# Shaping a minibinder for a bacterial adenylyltransferase

The target is a probable nicotinate-nucleotide adenylyltransferase from Eubacteriales, possibly one domain of it: MKTAVYFGGTFDPIHQEHIRVCDLAYNAVRPDKLMLAPAPDGLCKRAAASAEQRLQMCRIAARDRPWLEVSDIEIKQNVRYSADALFHLLEQGEYSKIWFLLGEDQFSTLPQWRGWERIVKIADILAVHRNGELLFPENTARAEQLLQQASARVRWLDETPAAVSSSKIRKDLLEGKRPQGLSDTVFAYILESGLYTGSLLDRSAAPAKLRKAR

The starting design is a 92-residue minibinder: SPEEAEAMRIAAEIEDAIPEAEEIIATNASEGIDGAIEGAEGLIKEGKAILERNPFIDPFLRGDLYELVRELTALLRQLREQRERHERERRQ

Backbone model:
Amino acid sequence: MKTAVYFGGTFDPIHQEHIRVCDLAYNAVRPDKLMLAPAPDGLCKRAAASAEQRLQMCRIAARDRPWLEVSDIEIKQNVRYSADALFHLLEQGEYSKIWFLLGEDQFSTLPQWRGWERIVKIADILAVHRNGELLFPENTARAEQLLQQASARVRWLDETPAAVSSSKIRKDLLEGKRPQGLSDTVFAYILESGLYTGSLLDRSAAPAKLRKAR
Amino acid sequence: SPEEAEAMRIAAEIEDAIPEAEEIIATNASEGIDGAIEGAEGLIKEGKAILERNPFIDPFLRGDLYELVRELTALLRQLREQRERHERERRQ
Repeated sequence: MKTAVYFGGTFDPIHQEHIRVCDLAYNAVRPDKLMLAPAPDGLCKRAAASAEQRLQMCRIAARDRPWLEVSDIEIKQNVRYSADALFHLLEQGEYSKIWFLLGEDQFSTLPQWRGWERIVKIADILAVHRNGELLFPENTARAEQLLQQASARVRWLDETPAAVSSSKIRKDLLEGKRPQGLSDTVFAYILESGLYTGSLLDRSAAPAKLRKAR
Repeated sequence: SPEEAEAMRIAAEIEDAIPEAEEIIATNASEGIDGAIEGAEGLIKEGKAILERNPFIDPFLRGDLYELVRELTALLRQLREQRERHERERRQ
């Protein structure tokens, strides 16, 4: 039976730091597949791009990595909780082991999630923190203690911080700037689709080339 | 929801504070640095509190606020180092 890493997120848009985390996780645990699973629209009601657009951007970004798979499982199932997607994957029988990939912010709140004890029974936790000071060191330590008491398997990965985030990319695009950390192919898709250029606010304020994508 | 409205307000204030802090750092300024540090400390405290209390708000908004708080925290560290340097240079 096969192993997977499960990386859920908004990906609005996916960017080079997300891909670097995928590479880090792949090299650390050598899964058969690493799954990018964008959240559905019902969960991310404030997302600027639709679930289908975010899914397509992930597919573009993952193209050159045969081990990196983009899954529509959360979208098709319209899940509210990642546990439901993880249970569904295990019921299909393709994977016998799943690593649930989380950032610090997700890890530090994991014991507050509905069904978190069930999640750690069916999946191992692969947690990522960026080199440097944790934002929530006390909450993270408490979460780790609770997970240990629940017999969860936790592995930490260290990543060098990067000045890239979806929020910064969206702000740069709104201001007509070329963002760092966005691949040329994802950037081309964004321009052609008219994403993040102020169509939510005032189309007359966006640079002309950014307004034309449909 | 009142929780999401508060998160959006703090995120907007942090977004405004970041370029101000970046300007002080880029120009190696000593003027205004105490105010920038105090403002950043307050916004970081508010943002962290919202994140700690509200794991289930819209994940797009939550993710954005998390990244903004992280960015301002890194800038605060730089501002504090710059203030210390200026204070040391003044004493020489």

The binder's third helix supplies many of the starting contacts. It pairs charges with target Asp105, Arg130 and Arg170 and, together with the second helix, covers a hydrophobic patch at target Leu135 and Phe136. Every structure and binding outcome here is computed rather than measured.

## 1. Tyr66→His

Binder Tyr66, in helix 3, hydrogen-bonds to target Glu104 and rests against Asp105, Leu135 and Phe136. With histidine, predicted binding goes down sharply, and no reliable pose emerges. The smaller, more polar ring probably covers the patch poorly.

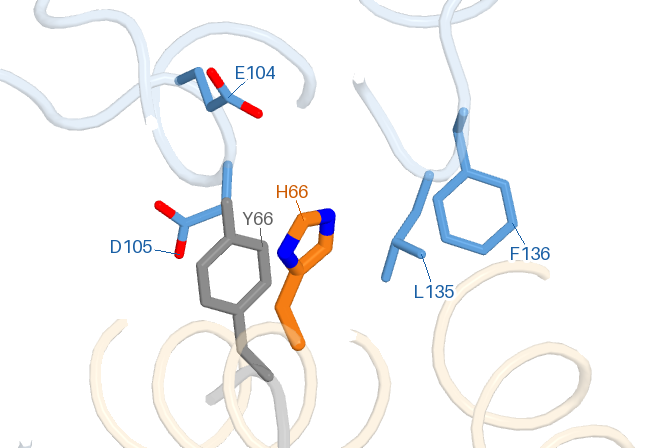
Tyr66→His near target Glu104, Asp105, Leu135 and Phe136, with the old side chain gray, the new one orange and target residues blue. In every panel, a dashed line is a polar contact in that particular model; the text counts only contacts that most of the models share.

## 2. Asp64→Gln

Binder Asp64, also in helix 3, forms a salt bridge with target Arg170. Glutamine seems to diminish predicted affinity greatly. The binder's placement becomes uncertain, suggesting that a neutral amide cannot stand in for the negative charge.

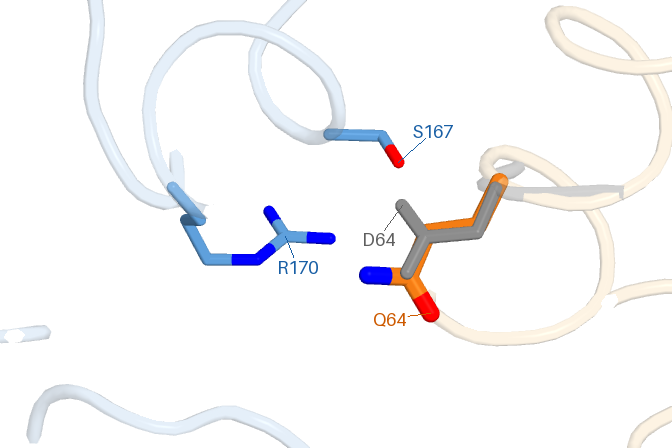
Asp64→Gln, overlaid on the earlier pose, near target Ser167 and Arg170.

## 3. Tyr66→Lys

Lysine replaces the binder ring lying against target Leu135 and Phe136. This severely weakens predicted binding, leaving no dependable pose. Like histidine, lysine probably lacks the broad hydrophobic face this patch favors.

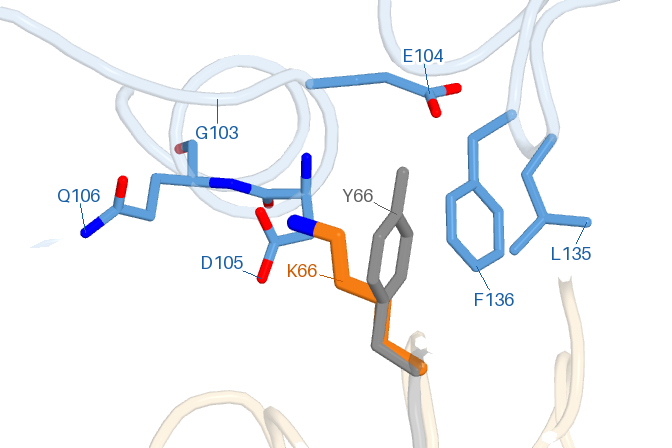
Tyr66→Lys, overlaid on the earlier pose, near target Glu104, Asp105, Leu135 and Phe136.

## 4. Arg62→Leu

Binder Arg62, in helix 3, pairs with target Asp105. Were the binder to take on leucine, the expected result would be a large loss of binding. No convincing pose remains, plausibly because leucine offers the acid no polar partner.

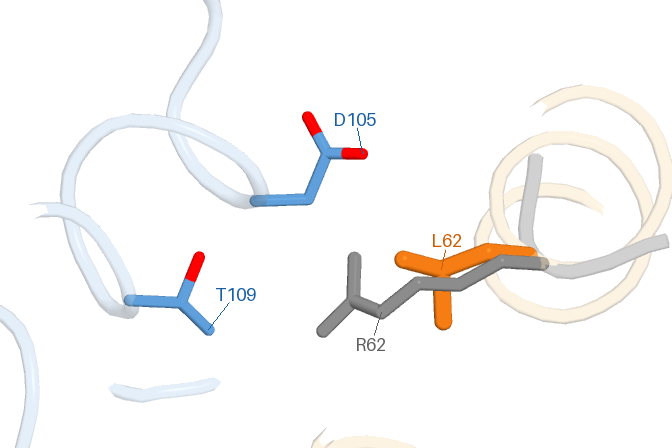
Arg62→Leu, overlaid on the earlier pose, near target Asp105 and Thr109.

## 5. Glu71→His

The start is still the best design so far, and its helix 3 residue Glu71 has no steady target contact. With histidine, predicted binding goes up, and the replacement is kept.

The ring nestles against target Ala163, Val164, Ser165 and Lys168, hydrogen-bonding to Ser165 and the Ala163 backbone. The pose shifts: binder Met8 leaves target Arg46, while binder Glu15, Asp16 and Ile18 engage the target's Lys168 and Lys171 surface. Histidine likely supplies a new anchor.

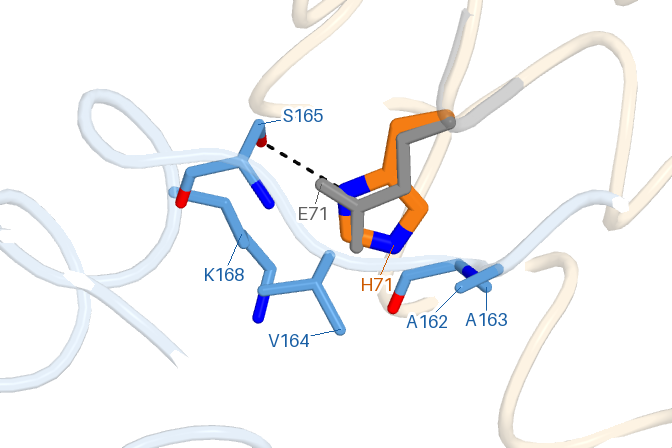
Glu71→His, with the old binder overlaid on the new pose, near target Ala163, Val164, Ser165 and Lys168.

## 6. Glu22→Gln

Binder Glu22, in helix 1, now forms a salt bridge with target Lys168. Glutamine appears to diminish modelled affinity. It only grazes target Lys168 and Gln180, and since the side chains are similar in size, charge is the likely difference.

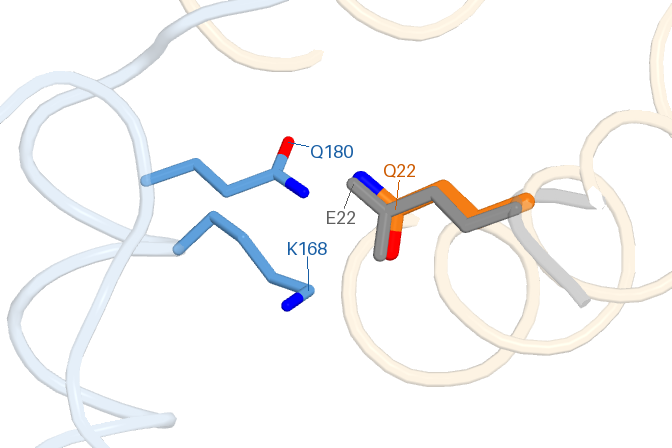
Glu22→Gln beside target Lys168 and Gln180.

## 7. Lys48→Gln, Glu52→Arg and Glu67→Asp

In helix 2, binder Lys48 and Glu52 contact the target's Leu135 and Phe136 patch. In helix 3, binder Glu67 hydrogen-bonds to target His15, His18 and Ser166. Together, the replacements greatly weaken predicted binding.

Gln48 keeps only a backbone hydrogen bond to target Leu135, while Arg52 and Asp67 make scant contact. Aspartate may be too short for glutamate's partners, though the replacements cannot be judged separately.

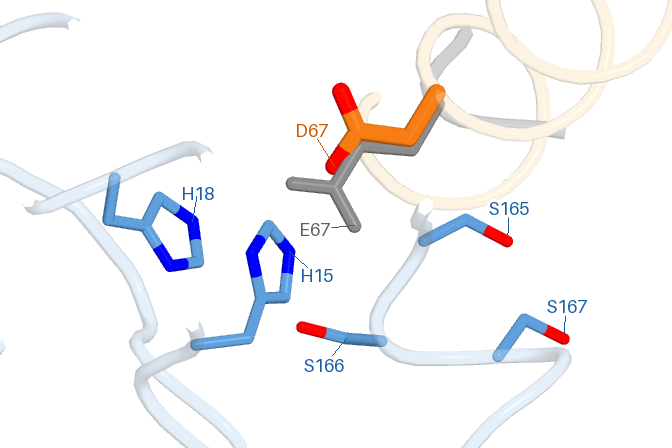
Glu67→Asp near target His15, His18, Ser165 and Ser166.

## 8. His71→Ser

Binder His71 lies along the target loop from Ala163 to Ser165. Were it to become serine, predicted binding would fall steeply. Serine merely brushes target Ser165, and binder Glu67 loses its bond to target His15. The small side chain probably cannot span the gap.

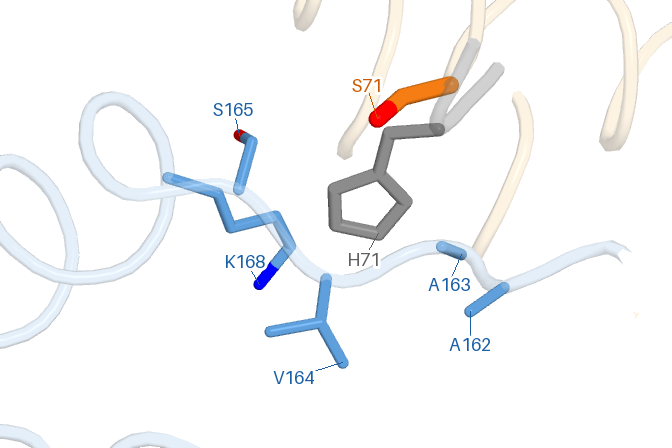
His71→Ser beside target Ala163, Val164, Ser165 and Lys168.

## 9. His71→Leu

Leucine now replaces the binder histidine that hydrogen-bonds to target Ala163 and Ser165. Computed binding goes down, though less than with serine. Leucine touches target Ala163 and Lys168 without those bonds, and binder Glu67 loses hydrogen bonds too. Both bulk and polarity appear useful here.

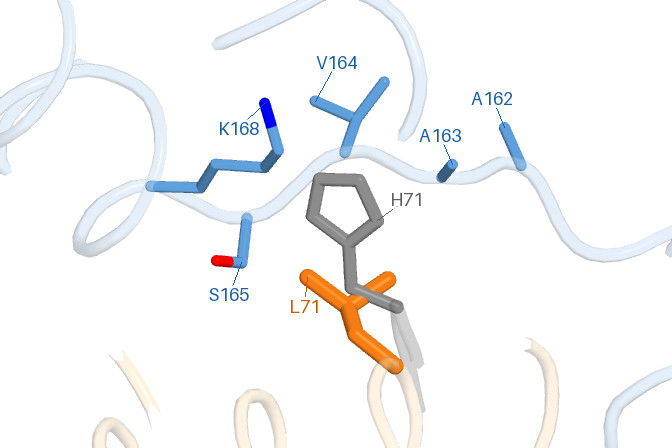
His71→Leu beside target Ala163, Val164, Ser165 and Lys168.

## 10. Pro19→Ser

Binder Pro19, in helix 1, leans on target Lys168. Serine seems to enhance predicted affinity, and it joins His71 in the best design so far. It only skims target Lys168 and Lys171, so contacts do not explain the gain. Removing proline may relieve strain in the helix.

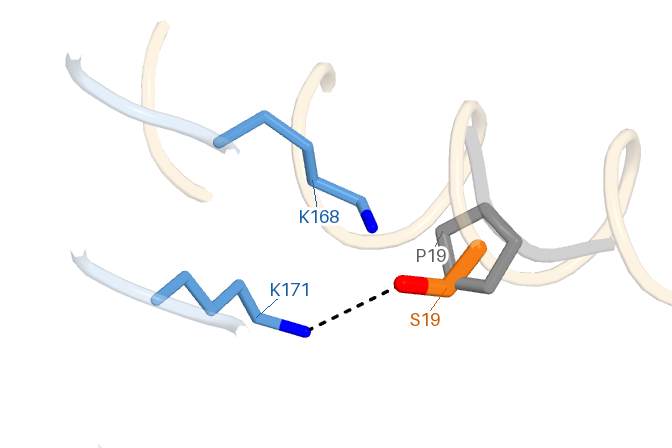
Pro19→Ser near target Lys168 and Lys171.

## 11. Glu22→Leu, Asp64→Thr and Arg70→Gln

All three binder residues form salt bridges: Glu22 with target Lys168, Asp64 with target Arg170, and Arg70, in helix 3, with target Glu17 and Glu159. The combination drastically weakens predicted binding and yields no trustworthy pose. Lost charge pairing would fit variants 2 and 6, but each replacement's share is unknown.

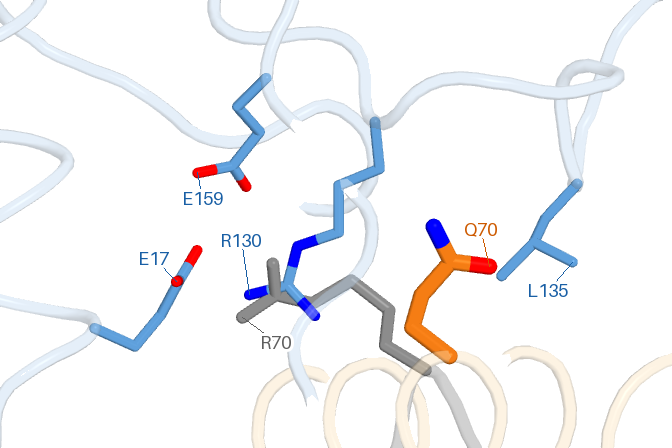
Arg70→Gln near target Glu17, Arg130, Leu135 and Glu159.

## 12. Ala29→Ser, Glu46→Thr and Arg77→Lys

Binder Ala29, in a loop, and Glu46, in helix 2, have no steady target contact, while Arg77, in helix 3, pairs with target Glu133. Taking on all three replacements would leave expected binding about the same, so they are set aside. None of the new residues holds a contact, suggesting this salt bridge is dispensable.

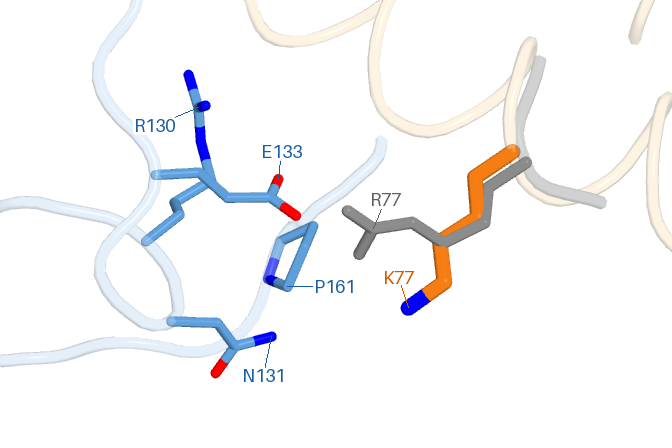
Arg77→Lys near target Arg130, Asn131, Glu133 and Pro161.

## 13. Ala11→Met

Binder Ala11, in helix 1, makes no lasting contact. With methionine, predicted binding stays put, and alanine remains. The longer side chain just reaches target Ser167, probably too lightly to matter alone.

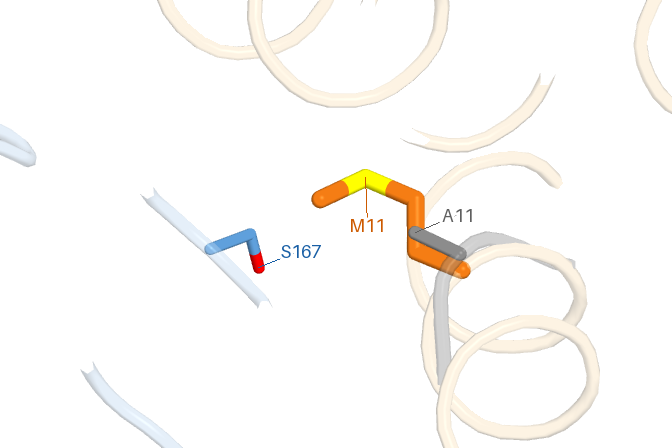
Ala11→Met beside target Ser167.

## 14. Pro55→Gly, Phe60→Met and His71→Asn

Binder loop residue Pro55 touches target Gln112. In helix 3, binder Phe60 sits against target Thr10, Ala39, Leu43 and Cys44, and binder His71 holds the target's Ala163 loop. The trio appears to diminish modelled affinity severely.

Gly55 loses contact, Met60 shifts toward target Asp12, Arg46 and Ala47, and Asn71 bonds to target Arg130 while retaining only Ala163 from its old neighbors. Losing histidine is a plausible cause, given variants 8 and 9, but is not isolated here.

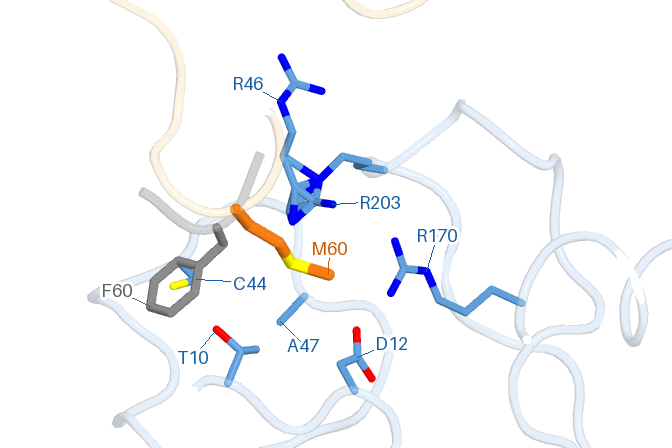
Phe60→Met near target Thr10, Asp12, Cys44, Arg46 and Ala47.

## 15. Glu15→Leu

Binder Glu15, in helix 1, hydrogen-bonds to target Ser167 and touches Lys171. Leucine leaves predicted binding essentially unchanged, and this variant is not adopted. It lies against target Ser167, Lys168 and Lys171, while binder Asp16 loses its salt bridge. Added packing may offset the lost polar contacts.

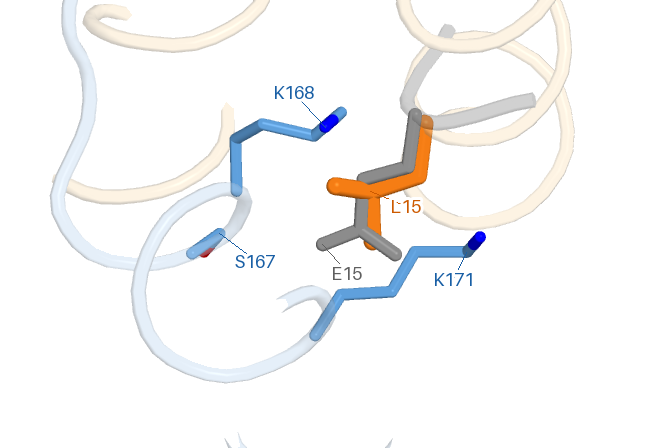
Glu15→Leu beside target Ser167, Lys168 and Lys171.

## 16. Glu4→Asp, Phe60→Met and Leu68→Ile

Binder Glu4, in helix 1, pairs with target Arg46. In helix 3, Phe60 meets the patch around target Leu43, and Leu68 touches target Ser167. Were all three replaced, computed binding would hardly change, so the best design so far stands.

Asp4 keeps the salt bridge, Met60 settles against target Thr10, Asp12, Arg46 and Ala47, and Ile68 makes glancing contacts. Preserving charge and hydrophobic character probably suffices.

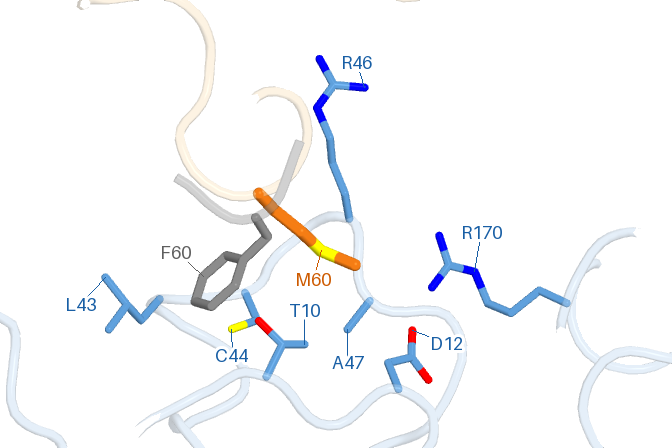
Phe60→Met near target Thr10, Asp12, Leu43, Arg46 and Ala47.

## 17. Phe56→Leu

Binder loop residue Phe56 rests on target Gln112. With leucine, predicted binding holds roughly steady, and phenylalanine stays. The Gln112 contact disappears, as does one between binder Val69 and target Leu135, so both seem peripheral.

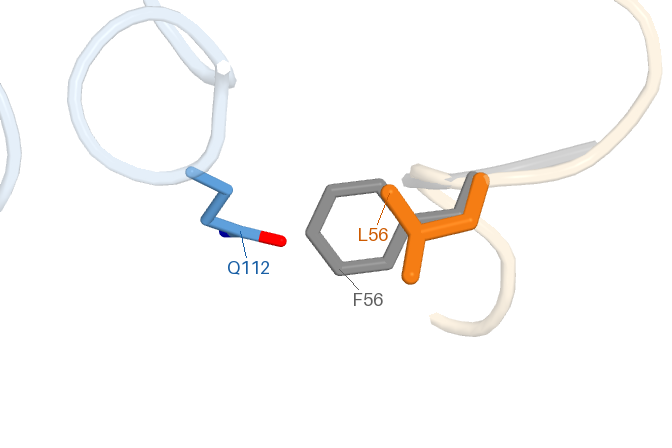
Phe56→Leu beside target Gln112.

## 18. Ala11→Met, Glu15→Leu and Arg70→Ser

Binder Ala11 has no steady partner, Glu15 contacts target Ser167 and Lys171, and Arg70 pairs with target Glu17 and Glu159 while lying against Arg130. Together, the replacements seem to enhance predicted affinity, and all are kept.

Met11 grazes target Ser167, Leu15 covers target Ser167, Lys168 and Lys171, and Ser70 hydrogen-bonds to target Asn131. The first two replacements are neutral individually, so serine may help, perhaps by removing a positive charge beside target Arg130. It is never tested alone, however, and the gain may need the combination.

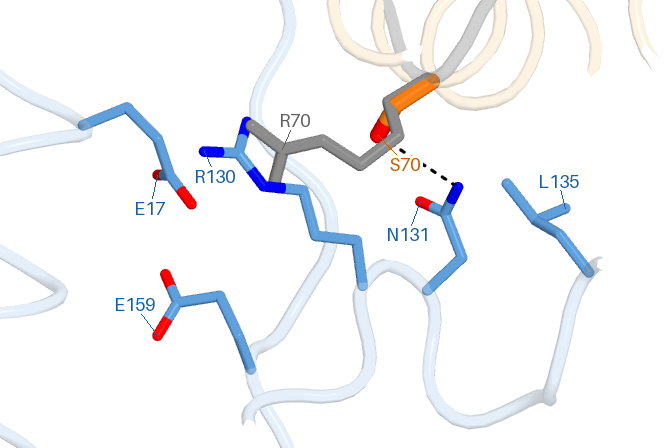
Arg70→Ser near target Glu17, Arg130, Asn131 and Glu159.

## What this target wants

Variant 18 is the best overall, with predicted binding far better than the start's and a confidently modelled interface. It carries Ala11→Met, Glu15→Leu, Pro19→Ser, Arg70→Ser and Glu71→His: SPEEAEAMRIMAEILDAISEAEEIIATNASEGIDGAIEGAEGLIKEGKAILERNPFIDPFLRGDLYELVSHLTALLRQLREQRERHERERRQ

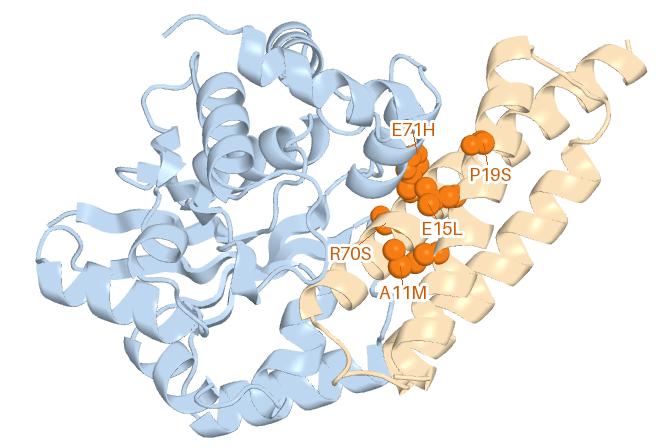
The final complex, with the target pale blue, the binder pale orange and side chains that differ from the start as orange spheres.

The predictions favor an interface carried by binder helix 3: tyrosine at 66 against target Leu135 and Phe136, arginine at 62 by target Asp105, aspartate at 64 facing target Arg170, and histidine at 71 to pack and hydrogen-bond along the target's Ala163 loop. Glutamate at 67 also looks valuable, though it is changed only in combination.

In binder helix 1, they favor an acid at 22 for target Lys168 and serine over proline at 19. Binder Met11, Leu15 and Ser70 are favored as a set, while positions 4, 56, 60, 68 and 77 appear to tolerate similar side chains. The predictions argue against neutralizing the charges at 22, 62 or 64, trading Tyr66 for histidine or lysine, or giving position 71 bulk or polarity alone.